# Pairing with a strand edge on a bacterial dehydratase

An exposed β-strand edge offers backbone hydrogen bonds that water can satisfy too, so a binder must both pair with it and fit the surrounding side chains. On this bacterial 3-hydroxyacyl-ACP dehydratase, the edge lay beside a nonpolar helical patch bordered by charged residues. All structures and outcomes here were computed, not measured, with each effect judged by comparing how well the predicted interfaces ranked.

Target sequence: MKFPVPAERLIPHRLPMRLIETLESCDGETGVVRVRSDFGNPFIEGDGTLAAPALLELLAQSYAAVQGYADCCAGEPMRRGYLVGARRVEFFHAAKAKDSLKVEVHAVGSFQGFVVVEGKVLRDGVLLAKGSFKLWIVPNESLRG

Starting minibinder: MLDFSRNKEVDVEFDPTGDPPYPEVRLRAENMSPEEKVEFTLALIEIEARNHGGRVDRDEVRAVLRRR

Structure prediction before any mutation:
């Protein structure tokens, strides 16, 4: 599978809730994802800004794409994941409709289906948000067999 | 809608055992007004609901959050 990979091939989210566009690169623990916020994104507010909590969702979906790439390479179906928490999430600047954003995520550890991930959302190299977040990746039942 | 004159920092915890139609969300936030916290939490609840095939009534949820 050649980069960039469309996110629709990697994560189960569909429009309008698929907020990310492509996985640009990935080394199994770290991923870089491109996002273009447009008027189809349900979290663009009336003034053209992206609601800050949607930046957390961008981080979560970006790691889901990294996991989806690994699953695809292993011949496994996409998995559902849940954002269970986030720590020390800092917001520095707002994102706006039509911004081209880059999301960088890095898995820092995992235990029994939980993954701790660190991430950043950037616009033209300027940090918009960063934080640490925990996901629960639901196991596929076929993986038990 | 957030005022970025001061950096905002949050911790979030989702409780997946919360009663429908929306999950329980606990928010700890620095440098946010009470209204900013309500709107932030509402958006998180809506995101979680939509990711799992659900919907929320924004006005109903906002009213619940304002009572807390």
């Amino acid at each position: 599978m050649k980069f960039p990979v469309p996110a629709e091939r990697l994560i189960p989210h569909r429009l309008p809730m698929r907020l990310i566009e492509t996985l640009e690169s990935c080394d199994g623990e770290t991923g870089v994802v491109r996002v273009r916020s447009d008027f189809g994104n349900p979290f663009i507010e009336g003034d053209g800004t992206l609601a800050a909590p949607a930046l957390l969702e961008l981080l979560a979906q970006s790691y889901a794409a990294v996991q989806g790439y690994a699953d695809c390479c292993a011949g496994e179906p996409m998995r559902r994941g849940y954002l269970v928490g986030a720590r020390r999430v800092e917001f520095f600047h707002a994102a706006k409709a039509k911004d081209s954003l880059k999301v960088e995520v890095h898995a820092v550890g995992s235990f029994q289906g939980f993954v701790v991930v660190e991430g950043k959302v950037l616009r033209d190299g300027v940090l918009l948000a960063k934080g640490s977040f925990k996901l629960w990746i639901v196991p596929n039942e076929s993986l038990r067999g | 809608m957030l005022d970025f004159s001061r950096n905002k920092e949050v911790d979030v915890e989702f409780d997946p055992t919360g009663d429908p139609p929306y999950p329980e969300v606990r928010l700890r936030a620095e440098n946010m007004s009470p209204e900013e916290k309500v709107e932030f939490t509402l958006a998180l609840i809506e995101i979680e609901a939509r990711n799992h095939g659900g919907r929320v009534d924004r006005d109903e949820v906002r009213a619940v959050l304002r009572r807390r």

The binder's first strand ran along target residues Val84 to Phe91, while its first helix lay over target Pro53. Each mutant was made from, and compared with, the best design so far, called the baseline. Substitutions always refer to the binder.

## F14L/L44F/H52G

Binder Phe14 lay against target Leu83 and Val84, Leu44 touched target Pro53, and His52 met target Arg80 and Tyr82. The mutant ranked far lower and had no reliable pose. With strand and helix contacts altered together, no single cause could be identified.

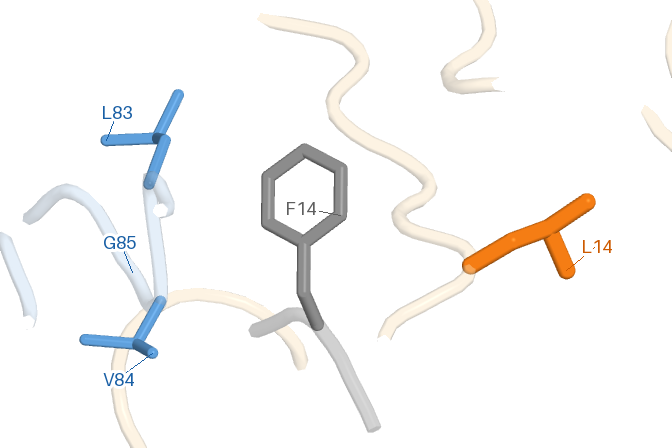
F14L is overlaid on the baseline pose near target Leu83, Val84 and Gly85, with the old side chain gray, the new orange and the target blue. Dashes in these pictures mark polar contacts in a single prediction; a bond that most other predictions lack is treated as absent in the text.

## F4Y/F14I

Binder Phe4 rested on target Phe91 through Ala94, and Phe14 paired its backbone with target Val84. Computed binding went up sharply, making this the baseline. Tyr4 and Ile14 kept their predecessors' contacts, and binder Pro16 now reached target Tyr82 and Val84. Isoleucine's β-branching favors strands and may have settled this segment, although the tyrosine could equally have contributed.

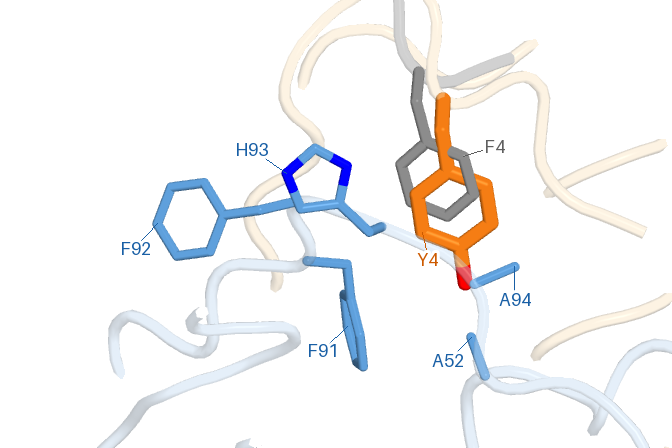
F4Y is shown beside target Phe91, Phe92, His93 and Ala94.

## L2F/F40W/E48I

Binder Leu2 and Phe40 both touched target Ala52 and Phe91, with Phe40 also covering Pro53; binder Glu48 sat near target Glu57. The ranking hardly moved, and the baseline stayed. Phe2 kept both contacts, Trp40 lost Ala52, and Ile48 made no lasting contact. Larger rings seemed tolerable, and removing the like-charge pair brought no net gain in this combination.

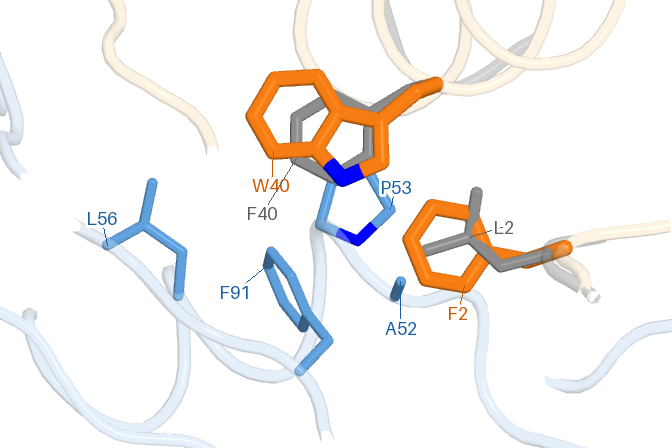
F40W and L2F are shown with target Ala52, Pro53, Leu56 and Phe91.

## K8R/F40Y/I47T

Binder Lys8 and Phe40 leaned on target Phe91, while Ile47 spanned target Phe43, Pro53, Ala54 and Glu57. These substitutions were predicted to weaken binding greatly. Arg8 kept only its backbone bond, Tyr40 traded Pro53 for Leu56, and Thr47 lost Pro53 and Ala54. Uncovering the target's nonpolar patch was a plausible cause.

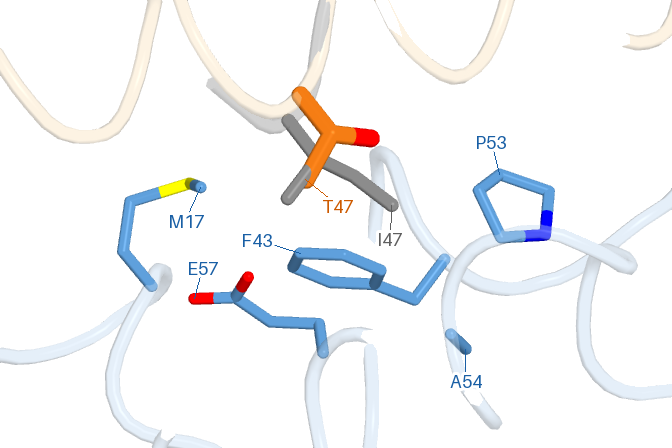
I47T is shown among target Phe43, Pro53, Ala54 and Glu57.

## A43G/L44K/I47N

Binder Ala43, Leu44 and Ile47 all met target Pro53. Computed binding fell steeply, and the model could not place the binder with confidence. Glycine tends to loosen helices, while lysine and asparagine are costly to bury, so the helix probably lost its hydrophobic face.

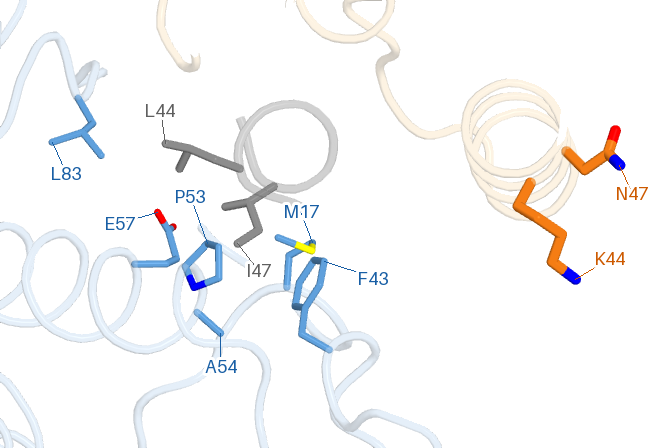
I47N and L44K are overlaid on the baseline pose near target Phe43, Pro53, Glu57 and Leu83.

## I14L/A43F/L44F

Binder Ile14 touched target Leu83 and Val84, while Ala43 and Leu44 flanked target Pro53. This mutant ranked much lower. The new rings reached further, position 43 to target Phe43, Glu45 and Ala51, and position 44 to target Leu83. However, Leu14 lost Leu83, and binder Pro16 left the target. The added bulk may have disturbed the fit, or leucine may have suited the strand less well.

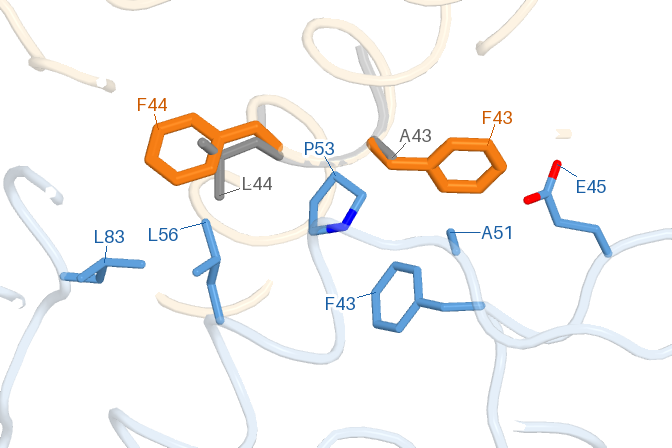
A43F and L44F are shown with target Phe43, Glu45, Ala51, Pro53 and Leu83.

## L2I/F40L

Binder Leu2 and Phe40 shared target Ala52 and Phe91. A large drop in computed binding followed. Both replacements lost Phe91, and Leu40 touched only Pro53. A new salt bridge between binder Glu13 and target Arg87 apparently could not offset the thinner hydrophobic packing.

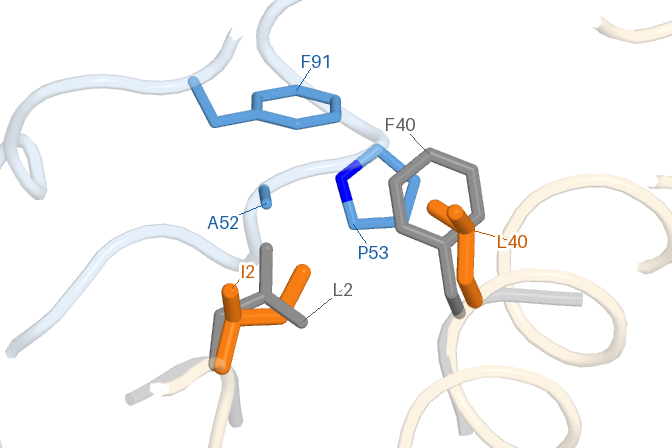
F40L and L2I are shown beside target Ala52, Pro53 and Phe91.

## N7T/V12A/P20K

Binder Asn7 grazed target Phe92, Val12 made a backbone bond with target Ala86, and Pro20 had no persistent contact. The mutant ranked higher and became the baseline. Thr7 settled against target Glu90 and Phe92, Ala12 preserved the backbone bond, and Lys20 stayed off the target. Threonine's packing may have helped, but it was not tested alone, and binder Leu2 and Val10 each lost a contact.

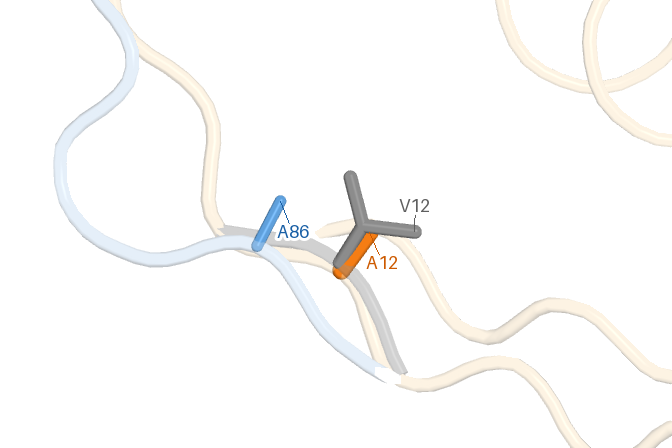
V12A is shown next to target Ala86.

## M1G/R26K

Binder Met1 lay along target Glu45, Gly46 and Asp47, whereas Arg26 made no regular contact. The pair was predicted to weaken binding considerably. Gly1 only brushed Glu45, and Lys26 remained away from the target. Losing methionine's reach across that loop could explain the drop, though an effect of R26K on the binder's fold remained possible.

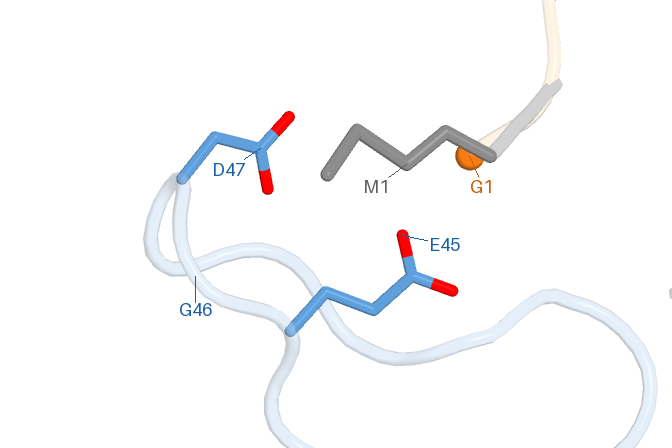
M1G is shown against target Glu45, Gly46 and Asp47.

## A43V/H52L

Binder Ala43 touched target Pro53, and His52 rested on target Tyr82. Computed binding was essentially unchanged, so neither substitution was kept. Both replacements held the same partners, and binder Leu44 gained target Leu56. Position 43 seemed to have room for valine, and the Tyr82 contact did not appear to need histidine.

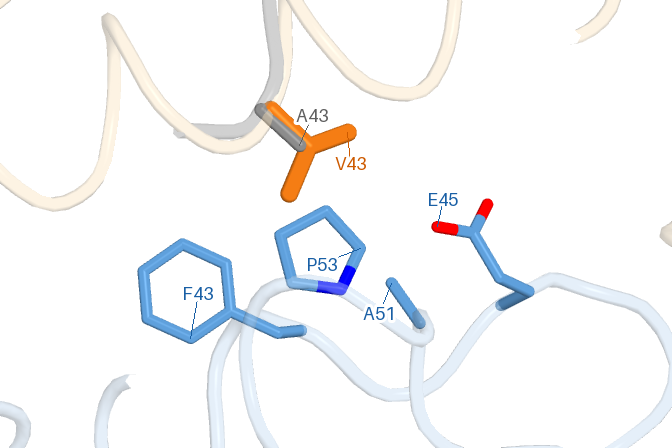
A43V is shown with target Phe43, Glu45, Ala51 and Pro53.

## P16L/R26K/G54E

Binder Pro16 sat on target Tyr82 and Val84, while Arg26 and Gly54 had no stable partners on the target. Computed binding went down. Leu16 retained only Tyr82, and the other two still made no contact. Losing Val84 was the visible change, but replacing a loop glycine or Arg26 might have strained the binder itself.

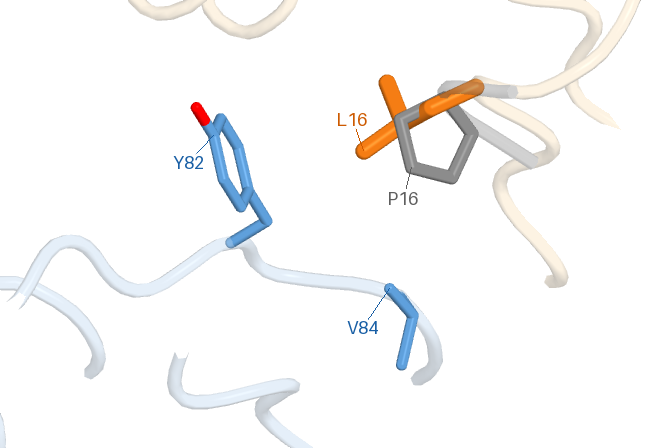
P16L is shown beside target Tyr82 and Val84.

## P16L/A43V/E60Q

Binder Pro16, on target Tyr82 and Val84, was now replaced along with Ala43, on target Pro53, and the non-contacting Glu60. The mutant ranked about level with the baseline and was set aside. Leu16 again lost Val84, and Val43 kept Pro53 while binder Leu44 lost it. P16L could therefore be tolerated, which pointed toward R26K or G54E in the previous mutant.

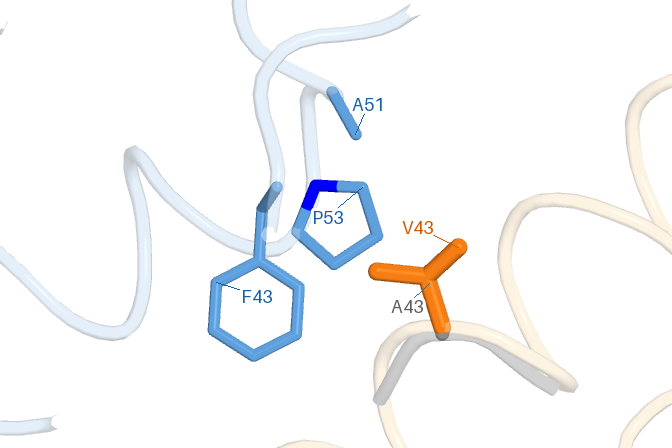
A43V is shown near target Phe43, Ala51 and Pro53.

## I14G/L44I

Binder Ile14 covered target Leu83 and Val84, and Leu44 touched target Pro53. The ranking dropped a long way, with no dependable pose. Glycine removed a packing side chain and probably loosened the strand, while β-branched isoleucine may have fitted the helix poorly.

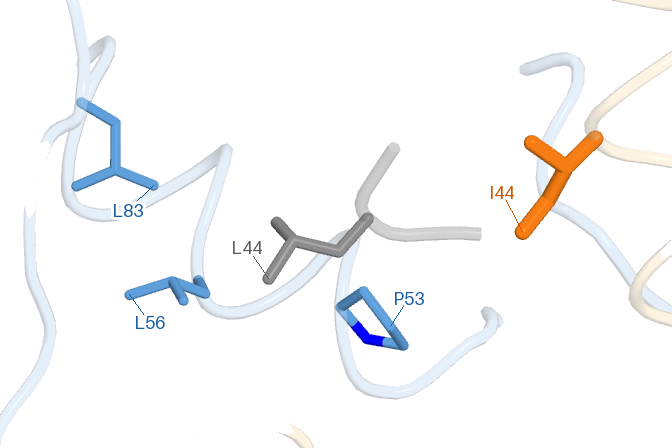
L44I is overlaid on the baseline pose near target Pro53, Leu56 and Leu83.

## E9Q/D11I/F40L

Binder Glu9 lay against target Arg88 and the like-charged Glu90, Asp11 hydrogen-bonded to the target's Arg88 backbone, and Phe40 covered target Ala52, Pro53 and Phe91. Together the substitutions were predicted to weaken binding severely, and the pose became uncertain. Isoleucine's side chain cannot hydrogen-bond, and two negative charges had vanished near target arginines. F40L had also appeared in an earlier steep decline, so the cause stayed open.

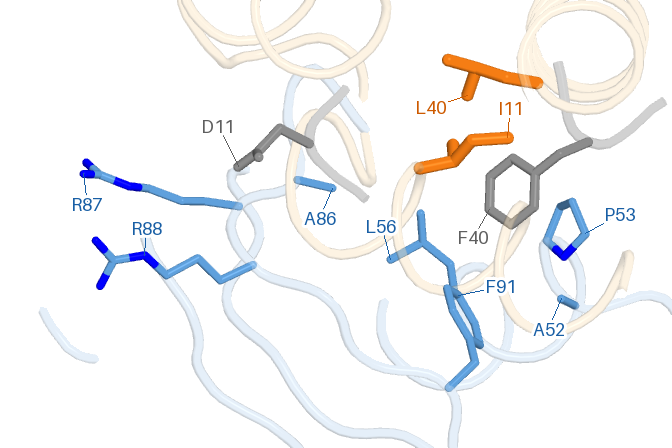
D11I and F40L are overlaid on the baseline pose near target Pro53, Arg87, Arg88 and Phe91.

## T17S/R28K

Neither binder Thr17, in a loop, nor Arg28, in the second strand, held a steady target contact. Computed binding stayed about the same, as did the baseline. The replacements made no lasting contacts either, as might be expected of conservative changes outside the interface.

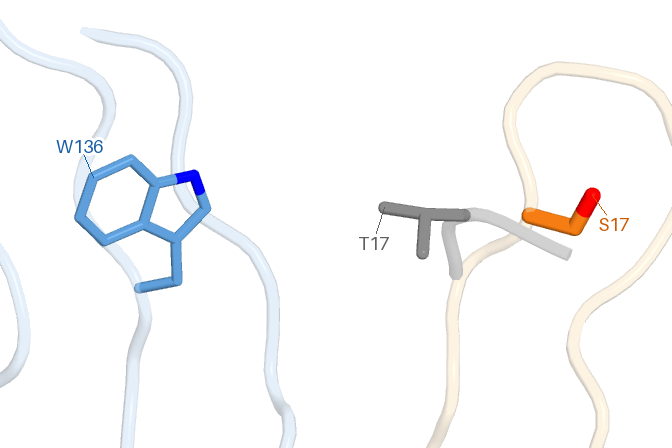
T17S is shown with target Trp136.

## E9D/F40L/E48W

Binder Glu9 touched target Arg88 and Glu90, Phe40 bridged target Pro53 and Phe91, and Glu48 lay on target Leu83 near Glu57. The mutant ranked far lower, without a trustworthy pose. Every mutant carrying F40L had fallen sharply, suggesting a need for the ring, though the shorter Asp9 or bulky Trp48 may have added to the loss.

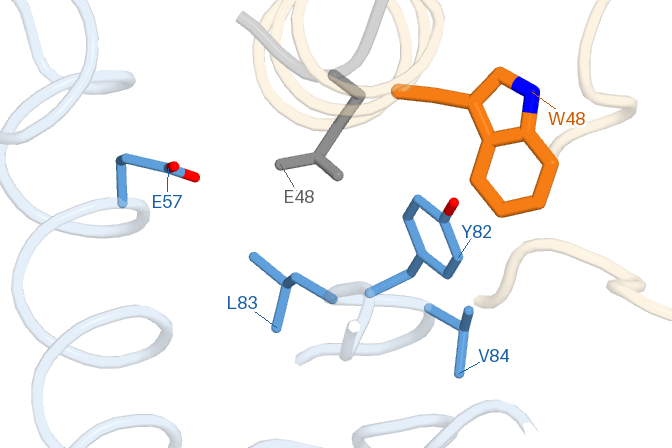
E48W is overlaid on the baseline pose near target Glu57, Tyr82, Leu83 and Val84.

## What the predictions favor

The best design carried F4Y/N7T/V12A/F14I/P20K and ranked far above the start, with a confidently predicted interface.

Final sequence: MLDYSRTKEVDAEIDPTGDKPYPEVRLRAENMSPEEKVEFTLALIEIEARNHGGRVDRDEVRAVLRRR

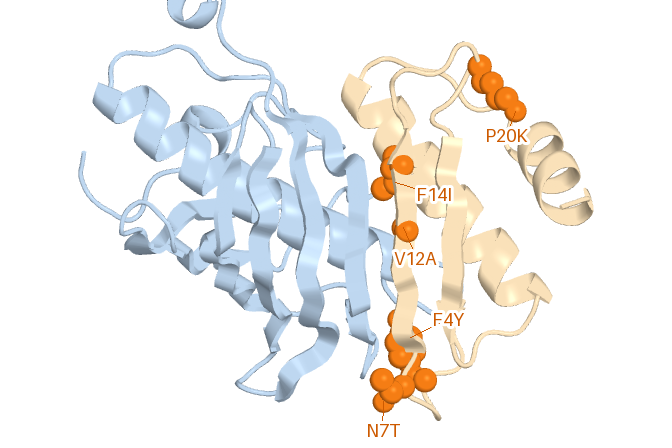
The final complex is shown with the target pale blue, the binder pale orange and side chains that differ from the start as orange spheres.

The predictions favored a binder strand whose residues 8, 10, 12 and 14 paired with the target backbone from Phe91 to Val84. Alanine sufficed at position 12, while isoleucine at 14 covered target Leu83 and Val84. Nearby, the best design placed an aromatic at 4 against target Phe91 to Ala94, threonine at 7 on target Glu90 and Phe92, and methionine at 1 along the target's Glu45 loop.

On the binder helix, they favored a fitted hydrophobic face over target Pro53: phenylalanine or possibly tryptophan at 40, reaching target Phe91, alanine or valine at 43, leucine at 44 and isoleucine at 47. Binder Asn51 supplied a hydrogen bond to target Glu57, and positions 16 and 52 accepted leucine against target Tyr82.

The changes to avoid were leucine or tyrosine at 40, polar residues at 44 and 47, paired large rings at 43 and 44, leucine at 14, and glycine in place of packing side chains. Replacing the acids at 9 and 11, or Arg26, also warranted caution. Because substitutions always came in groups, these preferences remained inferences from combinations.